Nanobody variants against a Chloroflexota ribonuclease P protein component

The nanobody covers a mixed surface of the ribonuclease P protein component from Chloroflexota, where hydrophobic side chains on helices adjoin strand residues and acidic loops. All structures and binding outcomes here are computed predictions, not measurements.

Target sequence: MYMQKEMRLTSSSDFANVRVLGNSWSDNFFVLAACRRVHFLINEDYQSRFGFVVSKKIGNAVVRNKCKRRMRESAKLLNVITGYDIVFIARRNASVASFQEVCGSMSRLVDKADLSLVA

Starting nanobody: QWQLVESGGGLVQAGGSLRLSCTASGFTFSNFIMGWYRQTAGNEREWVAAIVSNGGAAYADSVKGRFTISRDNAKNTVYLQMNSLKPEDTAVYYCAAYRGRPRMSRKPKLYWGQGTPVTVSS

Computed backbone of the complex, before any changes:
């Protein structure tokens, strides 16, 4: 399933803002960093946006692109609150993780960060 | 009860400088991200800069290198030093406060000041 354009974090300044202004949580596979979207603090109905970072130290371009694709597919399964910029940063173990491990990690980190949409 | 009070706005010629201040009361200032926003008539408020409690700061691309945000947690005050001002910087400037960490069950509360007008003449 294709993730909609408005749900993707694409601006380098928005990535930098999350790093500087946000909070982070980690496990063996990923770091999650997130902050409130700064441009639209008045309107809290804006969708959350996802960013995915896989550094060159994780592997070659084939490995990195596969890792990013699995992260994007996993993010489609998340049920998150609105109004946040959310970045997942792959750690070394993510390159050898199963898809099930990727999904479990990203879901746990969303829960740790209080970003889960709860009933 | 909480309050944010901005000051320091005014009229300045292009290329000049102004320093805005915002003093907070009625909440634990050190727990909040402080920010500056600006608004021209007929437009939505535009983010300018933000600063976290430990001093990390971020800026909109339009003001990077010209504006500096800082905070003094002992005085419950956030500042915006505006240098090399341009006519395009003319706006009402608003101080804002919000928590950085999400809170489940409700949307985060936003606190706004009354605004301080800045006019940059050519």
């Amino acid at each position: 399933m294709y993730m909609q354009k408005e749900m993707r974090l694409t601006s380098s300044s928005d990535f930098a803002n999350v790093r500087v202004l946000g909070n982070s949580w980690s496990d063996n596979f990923f770091v999650l960093a997130a902050c409130r979207r700064v441009h639209f603090l008045i309107n809290e109905d804006y969708q959350s946006r996802f960013g995915f970072v896989v550094s060159k130290k994780i592997g070659n371009a084939v490995v990195r692109n596969k890792c990013k694709r699995r992260m994007r597919e996993s993010a489609k399964l998340l049920n998150v609150i609105t109004g946040y910029d959310i970045v997942f940063i792959a750690r070394r173990n993510a390159s050898v993780a199963s898809f099930q491990e990727v999904c479990g990690s990203m879901s746990r980190l969303v829960d740790k960060a209080d970003l889960s949409l709860v009933a | 009860q909480w309050q944010l009070v901005e000051s320091g706005g005014g009229l300045v010629q292009a290329g000049g400088s102004l320093r805005l201040s915002c003093t907070a009361s009625g909440f634990t200032f050190s727990n909040f991200i402080m920010g500056w926003y600006r608004q021209t008539a007929g437009n939505e408020r535009e983010w300018v800069a933000a600063i976290v409690s430990n001093g990390g700061a971020a800026y909109a691309d339009s003001v990077k290198g010209r504006f500096t945000i800082s905070r003094d947690n002992a005085k419950n005050t956030v500042y915006l030093q505006m240098n090399s001002l341009k006519p395009e910087d003319t706006a009402v400037y608003y101080c804002a406060a919000y928590r950085g960490r999400p809170r489940m069950s409700r949307k985060p509360k936003l606190y706004w000041g009354q605004g301080t007008p800045v006019t940059v003449s050519s």

Numbering is sequential along each chain, not by an antibody scheme. The binder's CDR2 rests on target Leu21, its framework meets target Val38, Leu41 and Ile42, and its CDR3 reaches target Arg36, Tyr84 and Asp114. Each design is made from the reference, the best design so far, and its swaps carry forward only if it ranks better. Swapped residues always belong to the binder.

1. The first design swaps Val52 to Trp in CDR2, with Gly100 to Asn and Lys107 to His in CDR3. Val52 rests on target Leu21, Gly100 grazes target Asn23, and Lys107 forms a salt bridge with target Asp45. It ranks far worse than the start. No reliable binding geometry emerges, so crowding by the indole and loss of the charge pair are only possible causes.

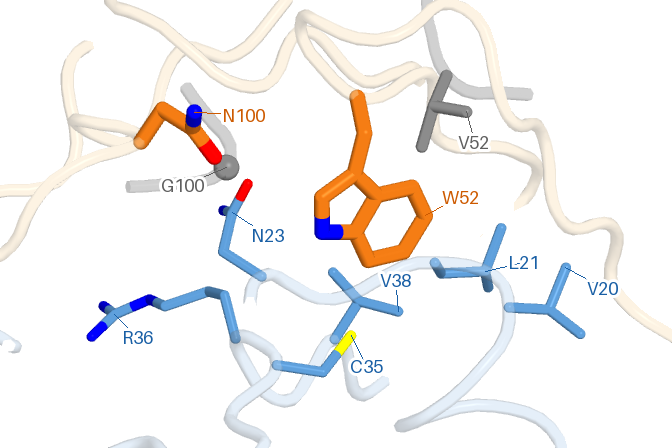
Val52 to Trp and Gly100 to Asn near target Leu21 and Asn23, with old side chains gray, new ones orange and target residues blue. Here and below, any dashes link polar atoms that lie close in one sampled model; the discussion ignores those that don't recur across predictions.

2. Ala50 to Tyr, Val52 to Met and Ala58 to Leu alter three CDR2 residues that lie against target Leu21. The set is predicted to destabilize the complex severely. The binder cannot be placed with confidence; the leucine may need short neighbours that leave it room.

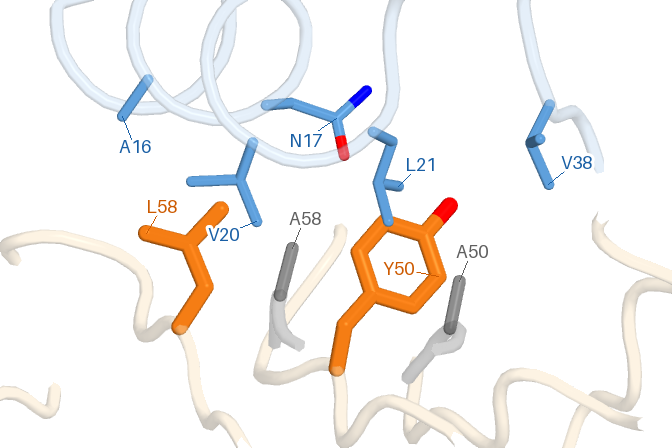
Ala58 to Leu and Ala50 to Tyr beside target Asn17, Val20 and Leu21.

3. Ala50 to Tyr comes with Arg101 to Tyr and Met104 to Phe in CDR3. Ala50 touches target Leu21, while Arg101 pairs with target Asp114, which Met104 brushes. This design ranks far worse. Its contacts are uncertain, though it shares a bulky residue 50 with design 2.

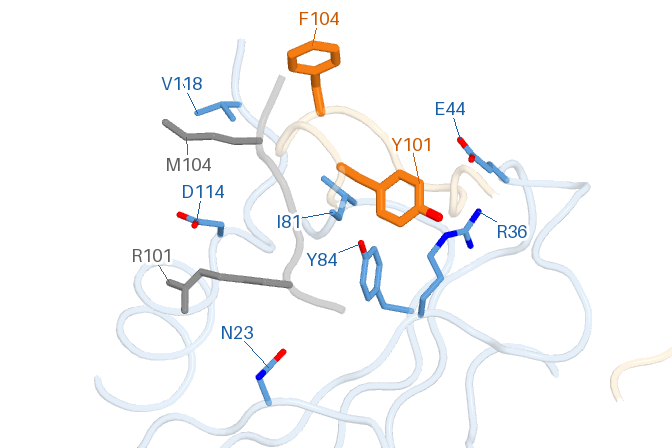
Arg101 to Tyr and Met104 to Phe, overlaid on the reference's pose, with target Asn23, Tyr84 and Asp114.

4. The swaps are Ala50 to Thr, Ala58 to Val and Arg101 to His. Both alanines contact target Leu21, and the arginine bridges to target Asp114. The result ranks worse, with no dependable placement. The loss is milder than in design 2, perhaps because these side chains add less bulk.

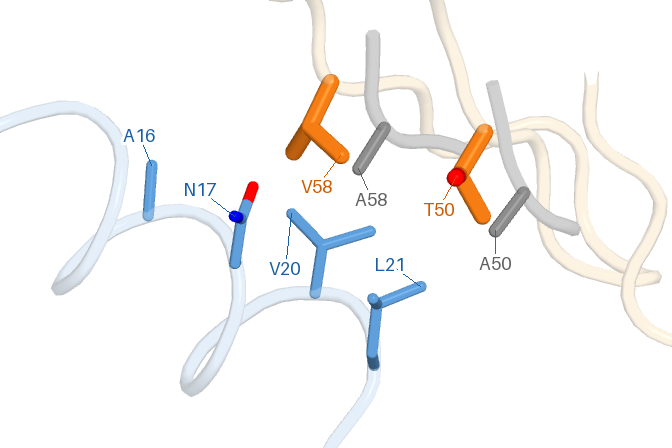
Ala58 to Val and Ala50 to Thr near target Asn17, Val20 and Leu21.

5. Arg101 to Val and Pro102 to Asn replace the partner of target Asp114 and a proline nestled against target Tyr84 and Leu115. The pair is predicted to destabilize the complex. The new interface is unresolved, but asparagine plausibly lacks the nonpolar surface and backbone restraint that proline supplies.

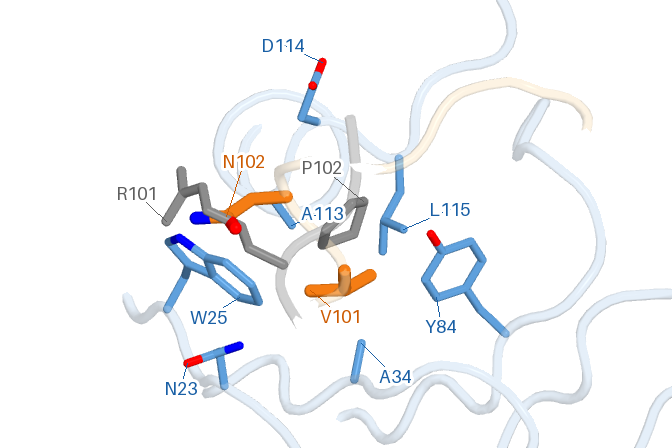
Arg101 to Val and Pro102 to Asn with target Tyr84, Asp114 and Leu115.

6. Tyr98 to Arg and Met104 to Pro change CDR3 where the tyrosine leans on target Leu41 and the methionine skims target Asp114. The ranking is far worse, and the docking is uncertain. Arginine may be a poor substitute for a ring beside a leucine and near the positive target Arg36.

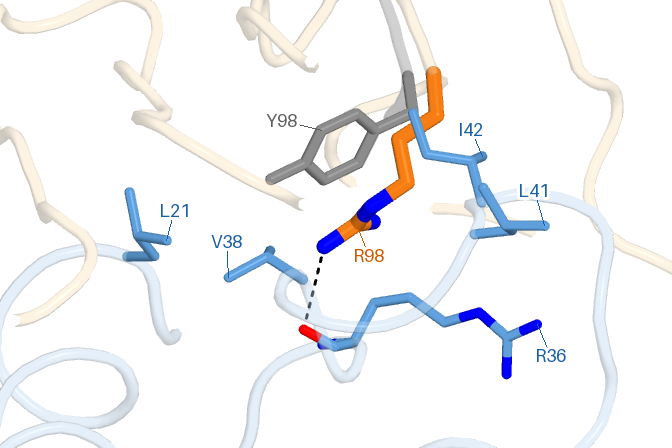
Tyr98 to Arg among target Arg36, Val38 and Leu41.

7. In CDR2, Ala57 to Glu accompanies Ala58 to Leu. Ala57 just reaches target Val20, and Ala58 sits on target Leu21. A large destabilization is predicted. No trustworthy contacts are available; either charge or bulk beside this hydrophobic helix could be responsible.

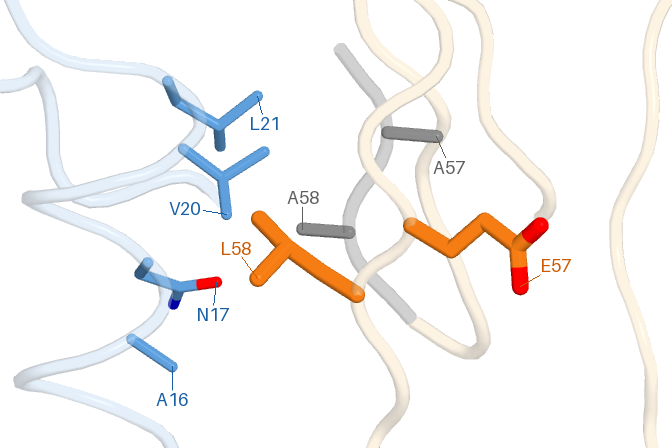
Ala58 to Leu and Ala57 to Glu alongside target Val20 and Leu21.

8. This design combines Ala57 to Phe, Arg101 to Thr and Pro102 to Val. On the target, the old residues respectively graze Val20, pair with Asp114, and press against Tyr84 and Leu115. It ranks far worse. Without a settled geometry the cause stays open, although valine, while nonpolar, cannot constrain the loop as proline does.

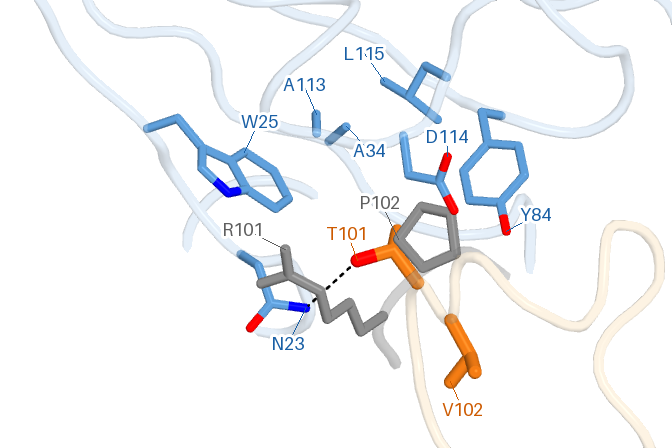
Pro102 to Val and Arg101 to Thr near target Tyr84, Asp114 and Leu115.

9. Gly56 to Phe and Ala57 to Phe join Leu110 to Tyr. Both CDR2 residues lightly touch target Val20, Gly56 also skims target Leu21, and Leu110 in CDR3 contacts target Leu41. These swaps are predicted to destabilize the complex greatly. The binder's position is unclear, and the rings may be too large for these sites.

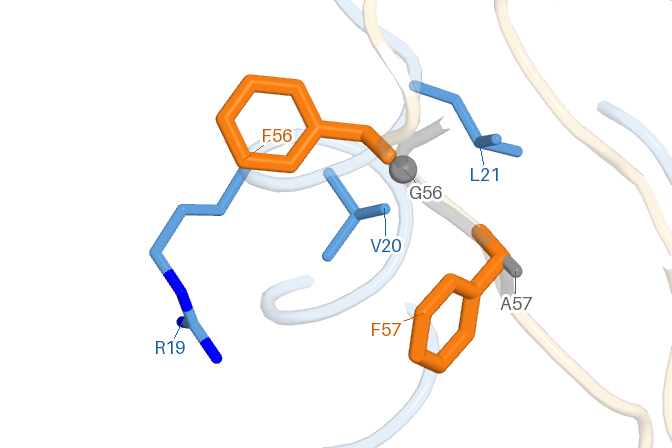
Gly56 to Phe and Ala57 to Phe, overlaid on the reference's pose, with target Arg19, Val20 and Leu21.

10. Arg101 to Phe and Pro108 to His replace the salt bridge partner of target Asp114 and a proline lying on target Arg36. The design ranks better and becomes the reference. Phe101 settles against target Asn23 and Trp25, while His108 only grazes target Arg36. The backbone of binder Arg103 now hydrogen-bonds to target Asp114, and binder Ser105 contacts target Arg36 and hydrogen-bonds to target Tyr84. Aromatic packing and these new bonds probably offset the lost charge pair.

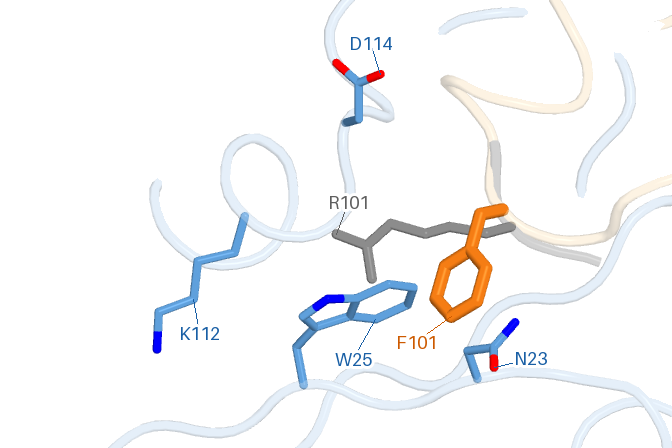
Arg101 to Phe with target Asn23, Trp25 and Asp114.

11. Next come Gly56 to Tyr, Arg99 to Glu and Pro102 to Ile. Gly56 brushes target Val20 and Leu21, Arg99 brushes target Arg36, and Pro102 fits against target Tyr84, Asp114 and Leu115. This ranks far worse than the new reference. No reliable interface is modelled, though the loss echoes earlier designs that replace Gly56 or Pro102.

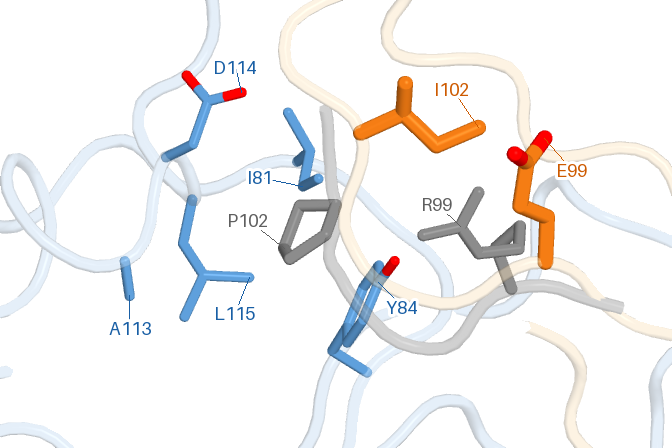
Pro102 to Ile and Arg99 to Glu, overlaid on the reference's pose, with target Tyr84, Asp114 and Leu115.

12. Arg99 to Glu, Phe101 to Arg and Met104 to Pro all fall in CDR3. Arg99 skims target Arg36, Phe101 lies on target Asn23 and Trp25, and Met104 has no consistent contact. The set is predicted to stabilize the complex and becomes the reference. Glu99 still only skims target Arg36, the Arg101 backbone hydrogen-bonds to target Tyr84, and Pro104 rests on target Asp114. Binder His108 takes over contacts with target Arg36 and Tyr84 from binder Ser105, binder Arg103 loses its hydrogen bond, and framework Tyr37 gains packing against target Val38. A stiffer loop and a better charge match may both help. Since Pro104 and Glu99 are tolerated here, their companion swaps are the likelier problems in designs 6 and 11.

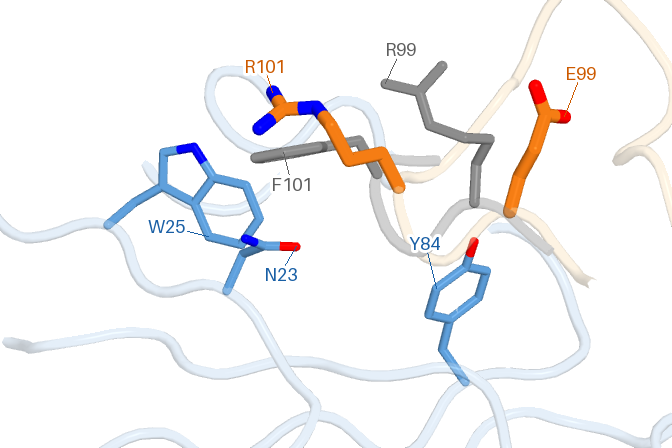
Phe101 to Arg and Arg99 to Glu, shown with target Asn23, Trp25 and Tyr84.

13. The swaps are Ala57 to Val, Arg101 to Tyr and Pro104 to Asn. Ala57 grazes target Val20, the Arg101 backbone bonds to target Tyr84, and Pro104 touches target Asp114. The design ranks far worse. Asn104 gains hydrogen bonds to target Asp114 and Ser116, but Tyr101 makes only glancing contacts and binder Pro102 loses its packing against target Asp114. The added bonds apparently cannot compensate for a less well seated loop or a larger residue 57.

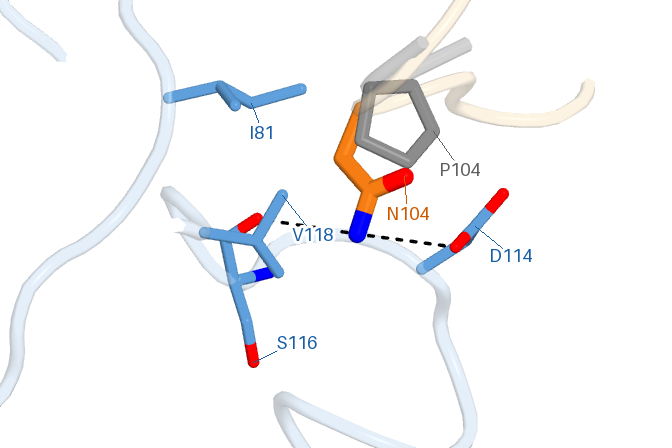
Pro104 to Asn beside target Asp114 and Ser116.

14. Val52 to Ala, Tyr98 to Ala and Arg101 to Gly shorten three side chains. Val52 contacts target Leu21, Tyr98 spans target Arg36 and Leu41, and Arg101 has its backbone bond to target Tyr84. Together they are predicted to destabilize the complex. Ala52 keeps its contact, but Ala98 no longer reaches target Leu41, and the bonds from binder positions 101 and 108 to target Tyr84 disappear. Packing also thins at target Val38 and Leu115, suggesting a generally looser fit.

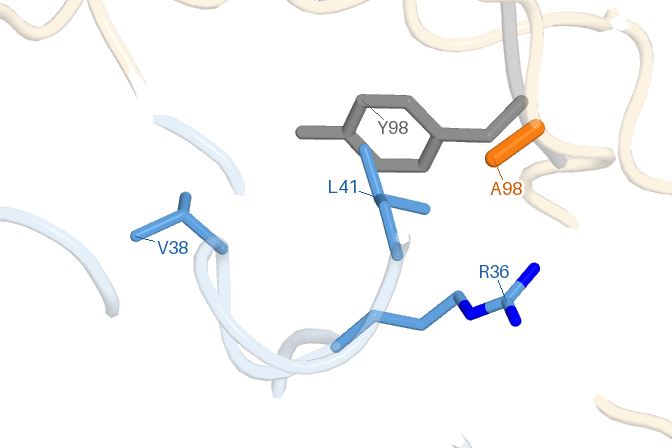
Tyr98 to Ala near target Arg36, Val38 and Leu41.

15. Val52 to Phe and Arg101 to Ile change residues that engage target Leu21 and Tyr84, respectively. The pair ranks far worse. Phe52 reaches target Leu21, Cys35 and Val38, but the binder shifts and Ile101 merely brushes target Tyr84. Binder Tyr37 loses packing against target Val38 and Leu41, as does binder Ala50 against target Leu21. The ring seems to gain contacts at its neighbours' expense.

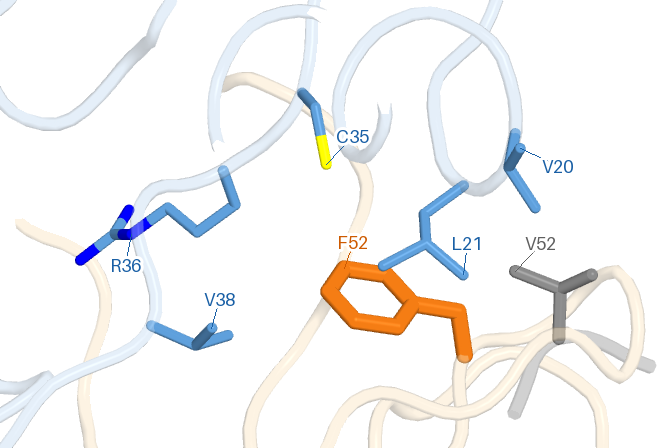
Val52 to Phe among target Leu21, Cys35 and Val38.

16. Ser30 to Thr and Asn31 to Asp in CDR1 accompany His108 to Pro. Neither CDR1 residue has a lasting contact, while His108 lies against target Arg36 and Tyr84 and hydrogen-bonds to the latter. The design ranks better and becomes the reference. Thr30 and Asp31 still make no steady contact, and Pro108 keeps only target Arg36. Binder Pro102 now reaches target Ile81, binder Lys107 forms a salt bridge with target Glu44, and the backbone of binder Lys109 bonds to target Arg36. Proline may shape CDR3 favorably; the contacts do not explain any CDR1 contribution.

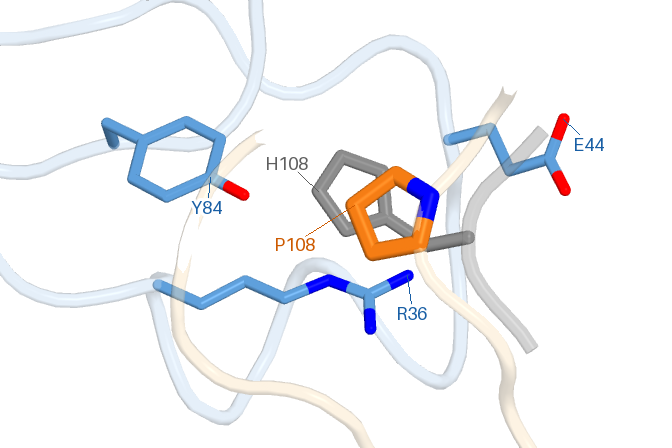
His108 to Pro with target Arg36, Glu44 and Tyr84.

Design 16 is the best overall, ranking far better than the start with a confidently predicted interface. Its net swaps are Ser30 to Thr, Asn31 to Asp, Arg99 to Glu and Met104 to Pro.

Final nanobody: QWQLVESGGGLVQAGGSLRLSCTASGFTFTDFIMGWYRQTAGNEREWVAAIVSNGGAAYADSVKGRFTISRDNAKNTVYLQMNSLKPEDTAVYYCAAYEGRPRPSRKPKLYWGQGTPVTVSS

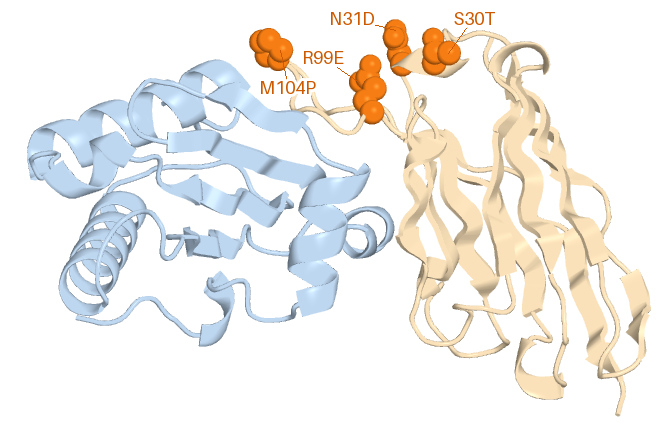
The whole final complex, with the target pale blue, the binder pale orange and side chains that differ from the start as orange spheres.

No swap is tested alone, so the preferences at individual positions are inferences. Around target Leu21, the predictions favor a compact CDR2, with Ala50, Val52 and Ala58 making contact and small Gly56 and Ala57 alongside. Target Val38, Leu41 and Ile42 are covered largely by aromatic and aliphatic binder residues: Tyr37, Trp47, Tyr98, Leu110 and Trp112.

In CDR3, the predictions favor Pro102 against target Ile81, Tyr84 and Leu115, together with Pro104 on target Asp114, Glu99 bonding through its backbone to target Arg36, and positive Lys107 near target Glu44. Binder position 101 accepts Arg or Phe, both able to lie on target Asn23 and Trp25, and position 108 accepts Pro or His, depending on the surrounding loop. The predictions disfavor enlarging the CDR2 contact residues, replacing Tyr98 or Pro102, and adding local contacts that unseat the rest of the interface.